The binder covered a patch on an HD domain-containing protein from Thermoplasmata, made up of a helix running into a loop and a separate helical stretch rich in charged side chains.

Target sequence: MLSRDEAIKLLKKYVKDERLLKKSIITELLLRNIAKILREDEELWGLTGLLHNLDYDYTKDNPEKRGSLSANLLENLLPENSINAIKANNYMHTDYIPISSLDKSLISTSELAGFIVTVVQSMPSHHLSEVDIDTLLAKFNDQNFATKSNRNKIKLCEDVGLNLKNYFNLALITLRPISDKLDL

The starting design, a 94-residue minibinder: SFEEAYERVKGRPLTPENVREIMRELEEEHRRKGKLSKAGTPLYAILMALARYLEHGMNPREALRVLLSEAEEKYRDFIRRLFEFQLKSVERSQ

Computed backbone of the complex, before any changes:
Amino acid sequence: MLSRDEAIKLLKKYVKDERLLKKSIITELLLRNIAKILREDEELWGLTGLLHNLDYDYTKDNPEKRGSLSANLLENLLPENSINAIKANNYMHTDYIPISSLDKSLISTSELAGFIVTVVQSMPSHHLSEVDIDTLLAKFNDQNFATKSNRNKIKLCEDVGLNLKNYFNLALITLRPISDKLDL
Amino acid sequence: SFEEAYERVKGRPLTPENVREIMRELEEEHRRKGKLSKAGTPLYAILMALARYLEHGMNPREALRVLLSEAEEKYRDFIRRLFEFQLKSVERSQ
Repeated sequence: MLSRDEAIKLLKKYVKDERLLKKSIITELLLRNIAKILREDEELWGLTGLLHNLDYDYTKDNPEKRGSLSANLLENLLPENSINAIKANNYMHTDYIPISSLDKSLISTSELAGFIVTVVQSMPSHHLSEVDIDTLLAKFNDQNFATKSNRNKIKLCEDVGLNLKNYFNLALITLRPISDKLDL
Repeated sequence: SFEEAYERVKGRPLTPENVREIMRELEEEHRRKGKLSKAGTPLYAILMALARYLEHGMNPREALRVLLSEAEEKYRDFIRRLFEFQLKSVERSQ
């Protein structure tokens, strides 16, 4: 399994979009802390999140291949369970259903990362410091806000034992200390 | 196959409990065989969304209509065929 420094270098080689880089790092950090709570492998889970969208630019015209191409690029760099989770993130096209806690947590955190970025950008300061748990819950329950966010995927956290309120609190605790580094 | 997916759903009312039970059957098949049939994977994905709608109090007709409105165009006929009985069984309650 490659190091985090090697993984960041690989990510920046394949992903040029700043928003996607940000989402990838958010997904990594969330998965590390969820893995800690679930007594799972923090490094394995983190790197899975960091690299799960590696093929995004190469699958824009072929979204059915998303996940599969990343899995091919990451073959021999990540363990099989990470590769399966990356495929399961696009389960409608990859024939890999999301059964494991890693599978479900990746889907959920990937979607939550995008949702949090959208919430932060909707705030007057564009800064995470204005976002508390009540803000996240209100925005999540507002059907007219962030209509591209798949709230059912975010709620997969419940299938791994995290109620939504605690999940959002974990996300804020995870991201606040490093919000300036992530331009949040 | 589609027939296997259809047989799993046609005789079962769409309740949260039944949907979750079908999901567990598919998970067990995947564990035993290492994969699902070609129709099994999209069925599982559909059931994940449907389970959450039903668990939040949406009735089956409304849940299926929301699912159809959110589905990619290429999967809408698949969903209509899978749940044809459940979709038709509510027409008399209009």

The first part of the patch spanned target residues Tyr91 to Ile99, with the loop beginning at Asp95, and the second spanned Asn152 to Asp159. Below, residues numbered 91 or higher are the target's, and all others are the binder's. Each mutation was made on the template, the best design up to that point. All structures and outcomes came from computation, and none was measured.

## Round 1: Arg52

Tyrosine went in place of Arg52, which from helix 3 had packed against Asn152, Lys155 and Leu156 and formed salt bridges with Glu158 and Asp159. The mutation compromised predicted affinity and was dropped. The variant had no reliable placement on the target, perhaps because a neutral ring could not pair with those acids.

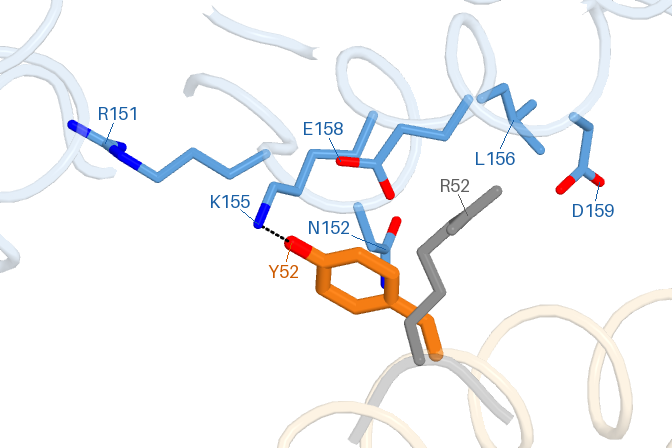
Tyrosine (orange) in place of Arg52 (gray), with target residues in blue, including Asn152, Lys155, Glu158 and Asp159. Here and below, any dashes link polar atoms that lie close in one sampled model; a bond that most other predictions lack is treated as absent in the text.

## Round 2: Leu26

Phenylalanine was put in place of Leu26, a helix 2 residue that only grazed Ile97. Modelled binding remained comparable, and the template stood. The ring also just brushed Ile97, so its bulk apparently added little. Elsewhere, His30 gained contact with Tyr96 and Thr41 lost Asp95.

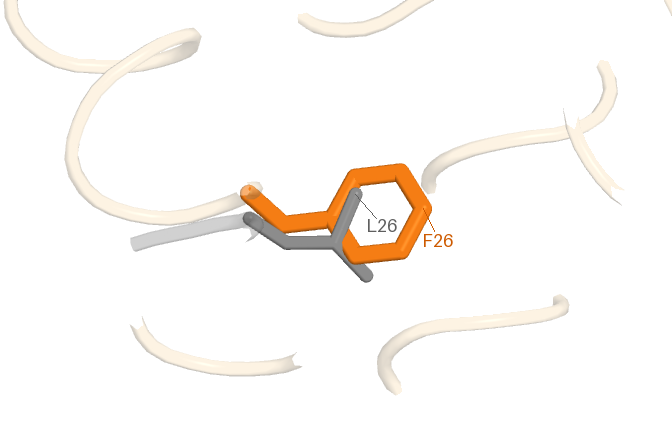
Phenylalanine in place of Leu26, with no target residue near enough to draw.

## Round 3: Arg20

Phenylalanine in place of Arg20 altered a helix 2 residue that had formed a salt bridge with Asp159. This was expected to weaken binding greatly and was not kept. The complex could not be modelled with confidence. An uncharged aromatic presumably made a poor partner for the aspartate.

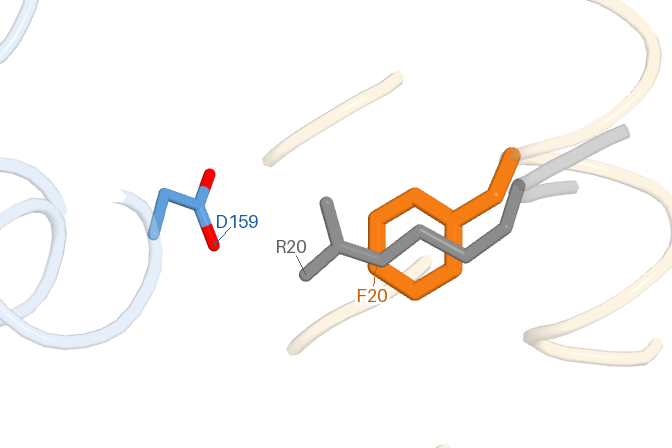
Phenylalanine in place of Arg20, overlaid on the template's pose, with target Asp159.

## Round 4: Leu36

Lysine went in place of Leu36, which rested against Ile97 from the loop between helices 2 and 3. Predicted engagement of the target waned, and leucine stayed. No dependable binding arrangement emerged. Lysine probably brought a charge to a spot better served by a branched hydrocarbon.

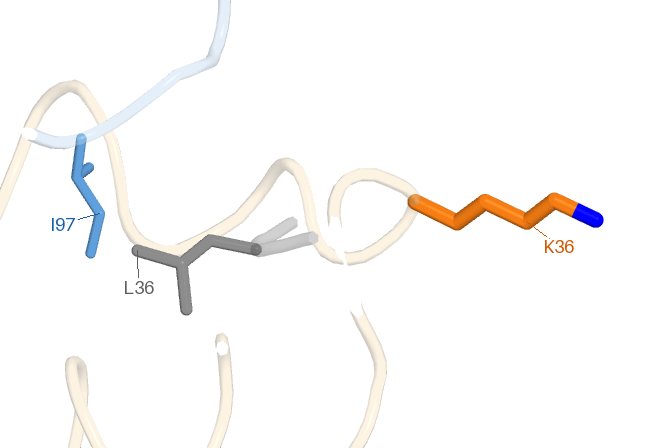
Lysine in place of Leu36, overlaid on the template's pose, with target Ile97.

## Round 5: Lys74

Arginine was tried in place of Lys74, on helix 5 and just within reach of His93. The variant's predicted engagement remained steady, so the template was unchanged. Arginine hydrogen-bonded to His93, but a bond at the rim, competing with water, may have been worth little.

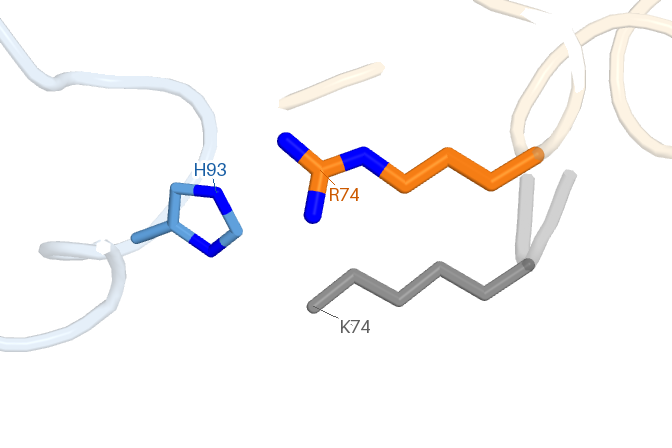
Arginine in place of Lys74, with target His93.

## Round 6: Glu27

Aspartate in place of Glu27 shortened a helix 2 side chain that had lain against Ile99. It gave a severely compromised computed affinity and was discarded. The variant's position on the target was uncertain. Since the charge was conserved, glutamate's length probably mattered, letting its methylenes meet Ile99 while the carboxylate stayed in water.

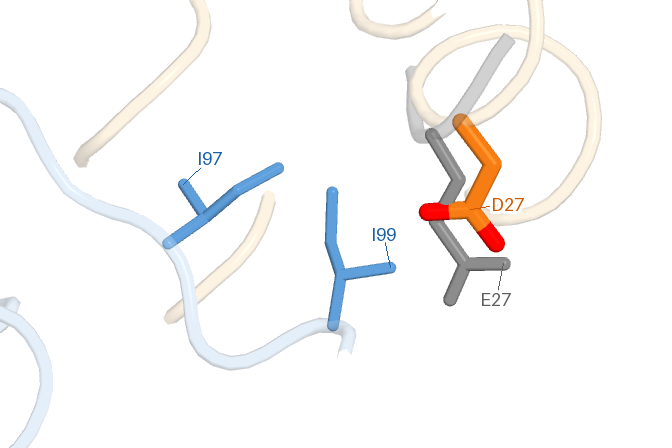
Aspartate in place of Glu27, with target Ile97 and Ile99.

## Round 7: Tyr44

Glycine went in place of Tyr44, whose ring reached from helix 3 to Ile97 and Pro98. Predicted binding deteriorated sharply, and tyrosine stayed. No trustworthy complex was obtained. Glycine likely left the hydrophobic loop uncovered and may also have loosened the helix.

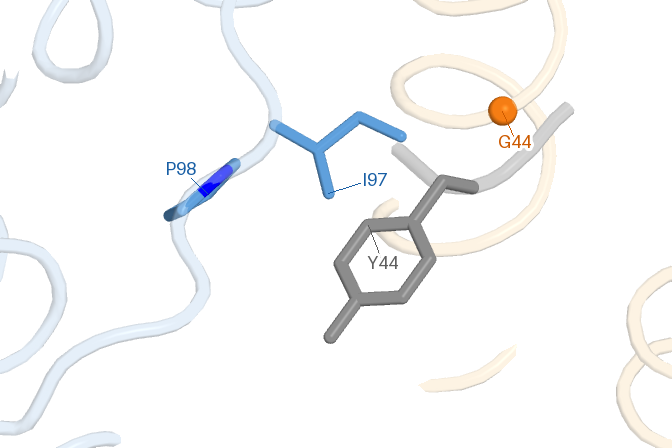
Glycine in place of Tyr44, with target Ile97 and Pro98.

## Round 8: Tyr75

Phenylalanine was put in place of Tyr75 on helix 5, which had packed against Met92 and hydrogen-bonded to its backbone. This was expected to leave binding as it was, and was not adopted. The ring still met Met92, suggesting that the hydroxyl was dispensable. Glu70 gained a hydrogen bond to Asn152, while Thr41 lost Asp95 and Met48 lost Leu156.

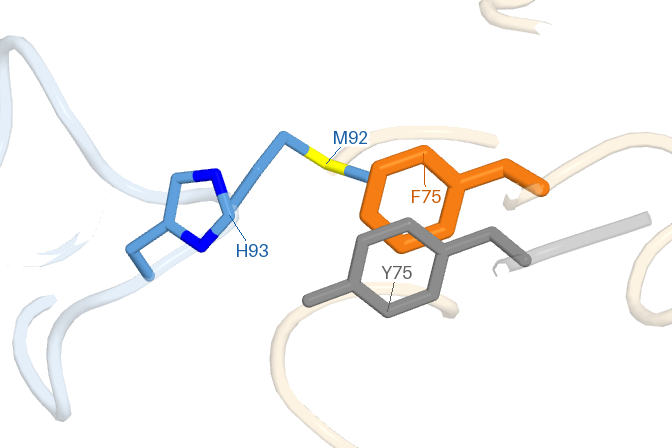
Phenylalanine in place of Tyr75, with target Met92 and His93.

## Round 9: Thr41

Valine went in place of Thr41, a helix 3 residue touching Asp95 and Ile97. Modelled engagement persisted unchanged, as did the template. Valine packed against Tyr91, Met92 and Ile97, while Met48 parted from Leu156 and Tyr53 from Asn152. The threonine hydroxyl had made no hydrogen bond to the target here, so a similar shape apparently sufficed.

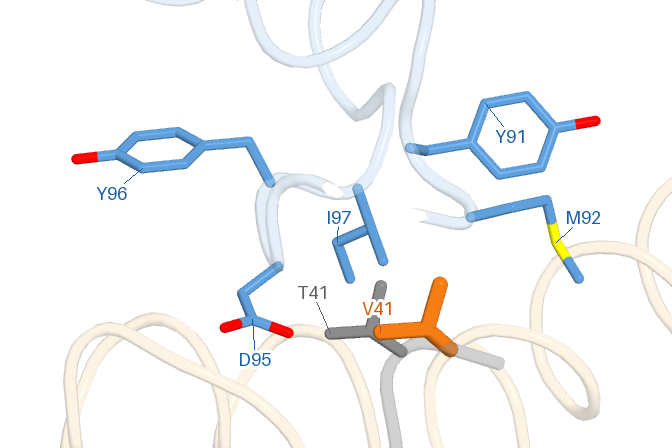
Valine in place of Thr41, with target Tyr91, Met92, Asp95, Tyr96 and Ile97.

## Round 10: His30

Serine was tried in place of His30, which had leaned on Ile97 and Ile99 from helix 2. The variant's predicted engagement intensified greatly, and it became the template. Serine kept only Ile97, but Lys35 now lay against Asp95 and Tyr96, and the Leu36 backbone hydrogen-bonded to that of Asp95. Removing the bulky ring probably let the binder's loop settle against the target's. The gain came although Thr41 lost Ile97, Met48 lost Leu156 and Arg52 lost its salt bridge with Asp159.

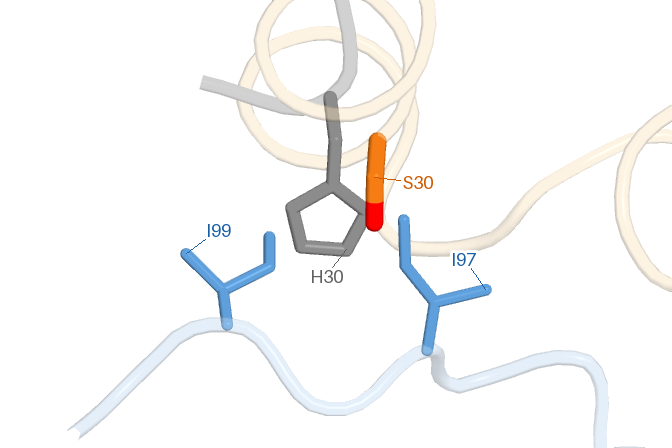
Serine in place of His30, with target Ile97 and Ile99.

## Round 11: Arg52

On the Ser30 template, tyrosine went in place of Arg52, which now packed only against Lys155. Predicted affinity was severely compromised, and arginine stayed. Tyrosine also met Lys155, so the contacts did not explain the drop. Positive charge near the target's acids may have helped even without a direct salt bridge.

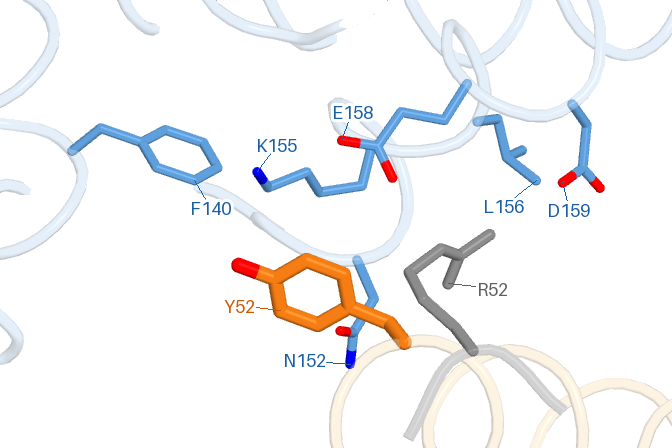
Tyrosine in place of Arg52, with target residues including Asn152, Lys155, Glu158 and Asp159.

## Round 12: Tyr53

Arginine was put in place of Tyr53, which in this template hydrogen-bonded to Asn152 from helix 3. Computed binding deteriorated, and the mutation was set aside. Arginine scarcely reached Asn152. The rigid ring had probably held its hydroxyl where a flexible chain could not readily keep a donor.

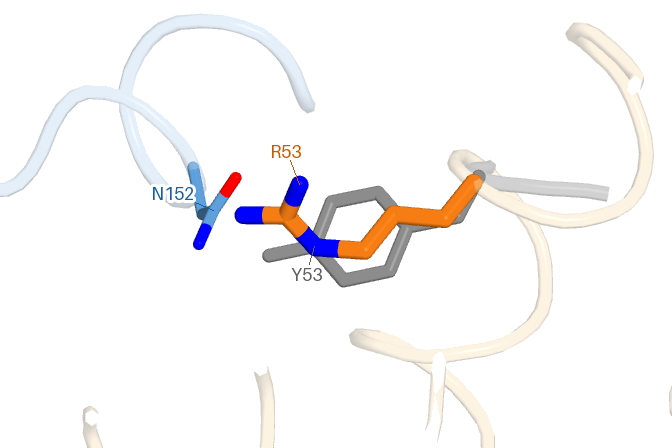
Arginine in place of Tyr53, with target Asn152.

## Round 13: His56

Glutamine went in place of His56, a helix 3 residue now hydrogen-bonded to Glu158. This was expected to weaken binding and was not carried forward. Glutamine made only glancing contact with Glu158. Although it too can donate hydrogen bonds, it apparently lacked the imidazole's geometry.

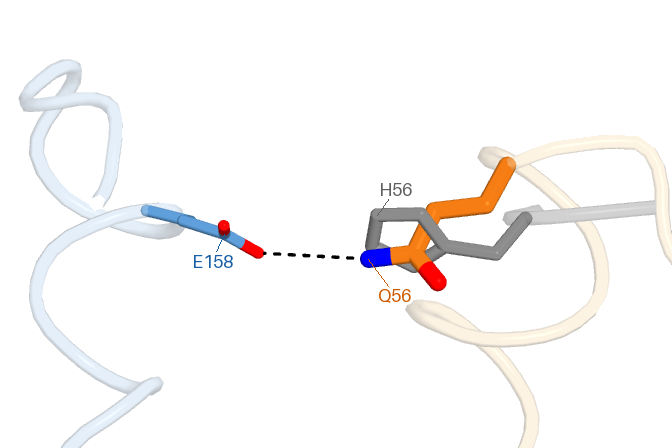
Glutamine in place of His56, with target Glu158.

## Round 14: Thr41

Valine was tried again in place of Thr41, which now packed against Tyr91, Met92 and Asp95 and hydrogen-bonded to Asp95. Predicted engagement waned steeply, and threonine stayed. Valine touched Asp95 and Ile97 without the hydrogen bond, and Lys35 lost Tyr96. Unlike in round 9, the hydroxyl had a partner, which likely explained why the same mutation was now costly.

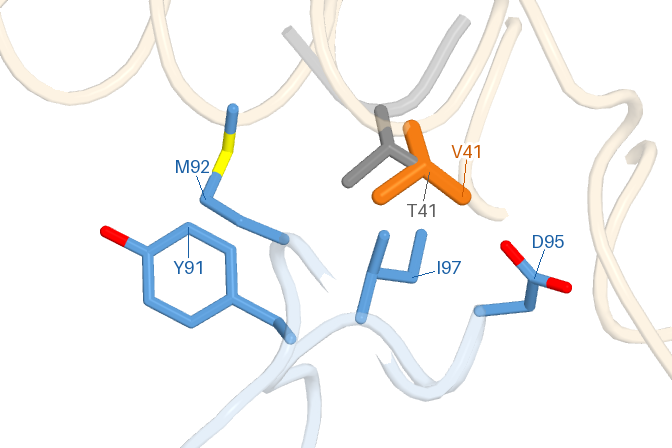
Valine in place of Thr41, with target Tyr91, Met92, Asp95 and Ile97.

## Round 15: Pro42

Alanine went in place of Pro42, which sat early in helix 3 and skimmed Met92. The variant's modelled engagement intensified, and it became the template. Alanine made equally little contact with Met92, but Lys38 gained a hydrogen bond to the His93 backbone. The benefit was probably indirect, with relief from proline's backbone constraint letting the start of the helix adjust.

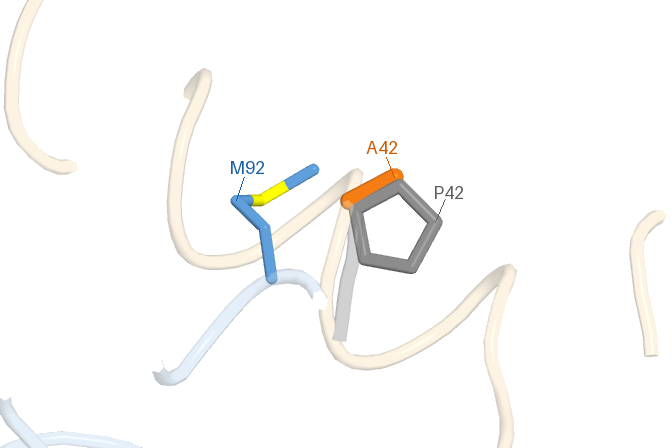
Alanine in place of Pro42, with target Met92.

## Round 16: Arg52

With Ser30 and Ala42 present, tyrosine was put in place of Arg52, which packed against Asn152 and Lys155 and hydrogen-bonded to the Asn152 backbone. Predicted affinity was compromised, and the template stood. Tyrosine kept the packing but not the bond. Met48 traded Pro98 for Leu156, and Glu70 lost its hydrogen bond to Asn152. A neutral ring again seemed unable to replace a flexible cation.

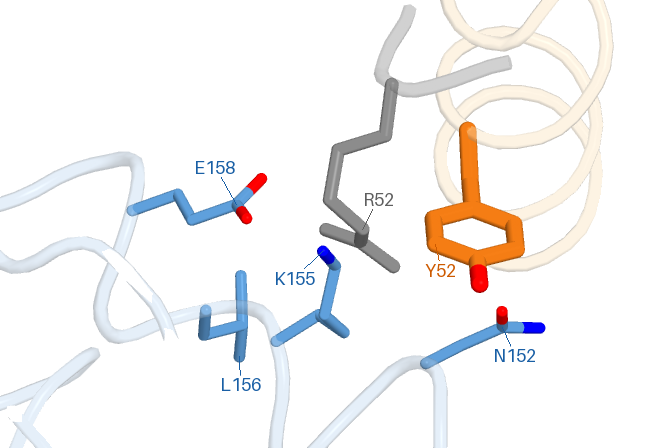
Tyrosine in place of Arg52, with target Asn152, Lys155, Leu156 and Glu158.

## Round 17: Glu27

Tryptophan went in place of Glu27, which still lay against Ile99. Modelled binding deteriorated drastically, and glutamate stayed. The variant could not be placed reliably. Taken with aspartate in round 6, this suggested a need for a slender side chain of suitable reach, which a large hydrophobic ring did not meet.

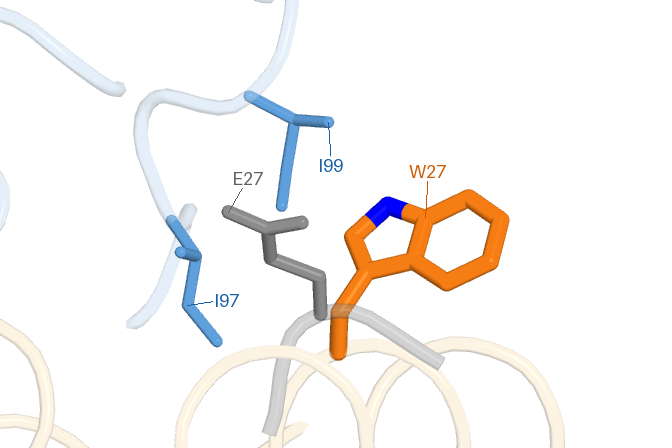
Tryptophan in place of Glu27, with target Ile97 and Ile99.

## Round 18: Arg52

Lysine was tried in place of Arg52, whose partners remained Asn152 and Lys155. This was expected to leave binding as it was, so arginine was retained. Lysine packed against Lys155, hydrogen-bonded to its backbone and formed salt bridges with Glu158 and Asp159. Met48 gained Leu156, while Glu70 lost its bond to Asn152. A long, positive side chain seemed to matter more than its exact partners.

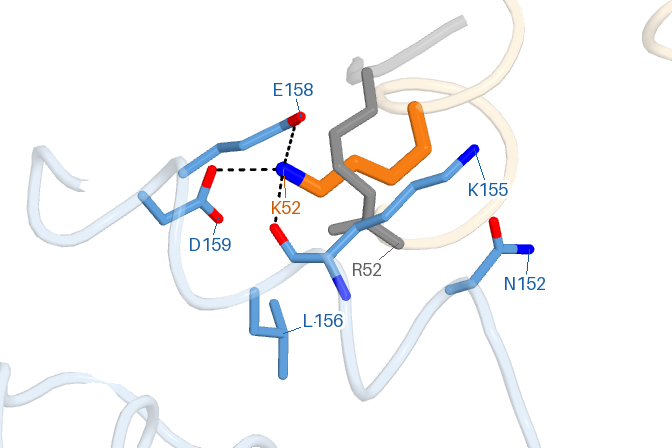
Lysine in place of Arg52, with target Asn152, Lys155, Leu156, Glu158 and Asp159.

## The final design

The best design carried serine in place of His30 and alanine in place of Pro42. It was predicted to bind far better than the start, with a confidently modelled interface.

Final sequence: SFEEAYERVKGRPLTPENVREIMRELEEESRRKGKLSKAGTALYAILMALARYLEHGMNPREALRVLLSEAEEKYRDFIRRLFEFQLKSVERSQ

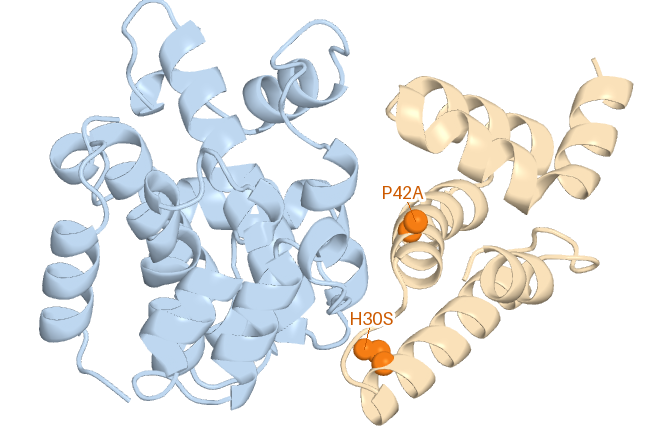
The final complex, with the target pale blue, the binder pale orange and the side chains that differ from the start as orange spheres.

Along the target's loop, the predictions favored an aromatic Tyr44 over Ile97 and Pro98, a hydrophobic Leu36 on Ile97 and a long, slim Glu27 against Ile99. They preferred small serine at position 30 and alanine at 42, probably because these let Lys35, Leu36 and Lys38 approach the stretch from His93 to Tyr96. In that arrangement, Thr41 needed its hydroxyl for Asp95.

On the charged helix, they favored Arg20 opposite Asp159, arginine or lysine at 52, and hydrogen bonds from Tyr53 to Asn152 and from His56 to Glu158. The mutations tried at 26, 74 and 75 made little predicted difference. The predictions argued against neutral rings at 20 or 52, lysine at 36, glycine at 44 and a shorter or much bulkier residue at 27, and against assuming that a mutation tolerated on one template would be tolerated on the next.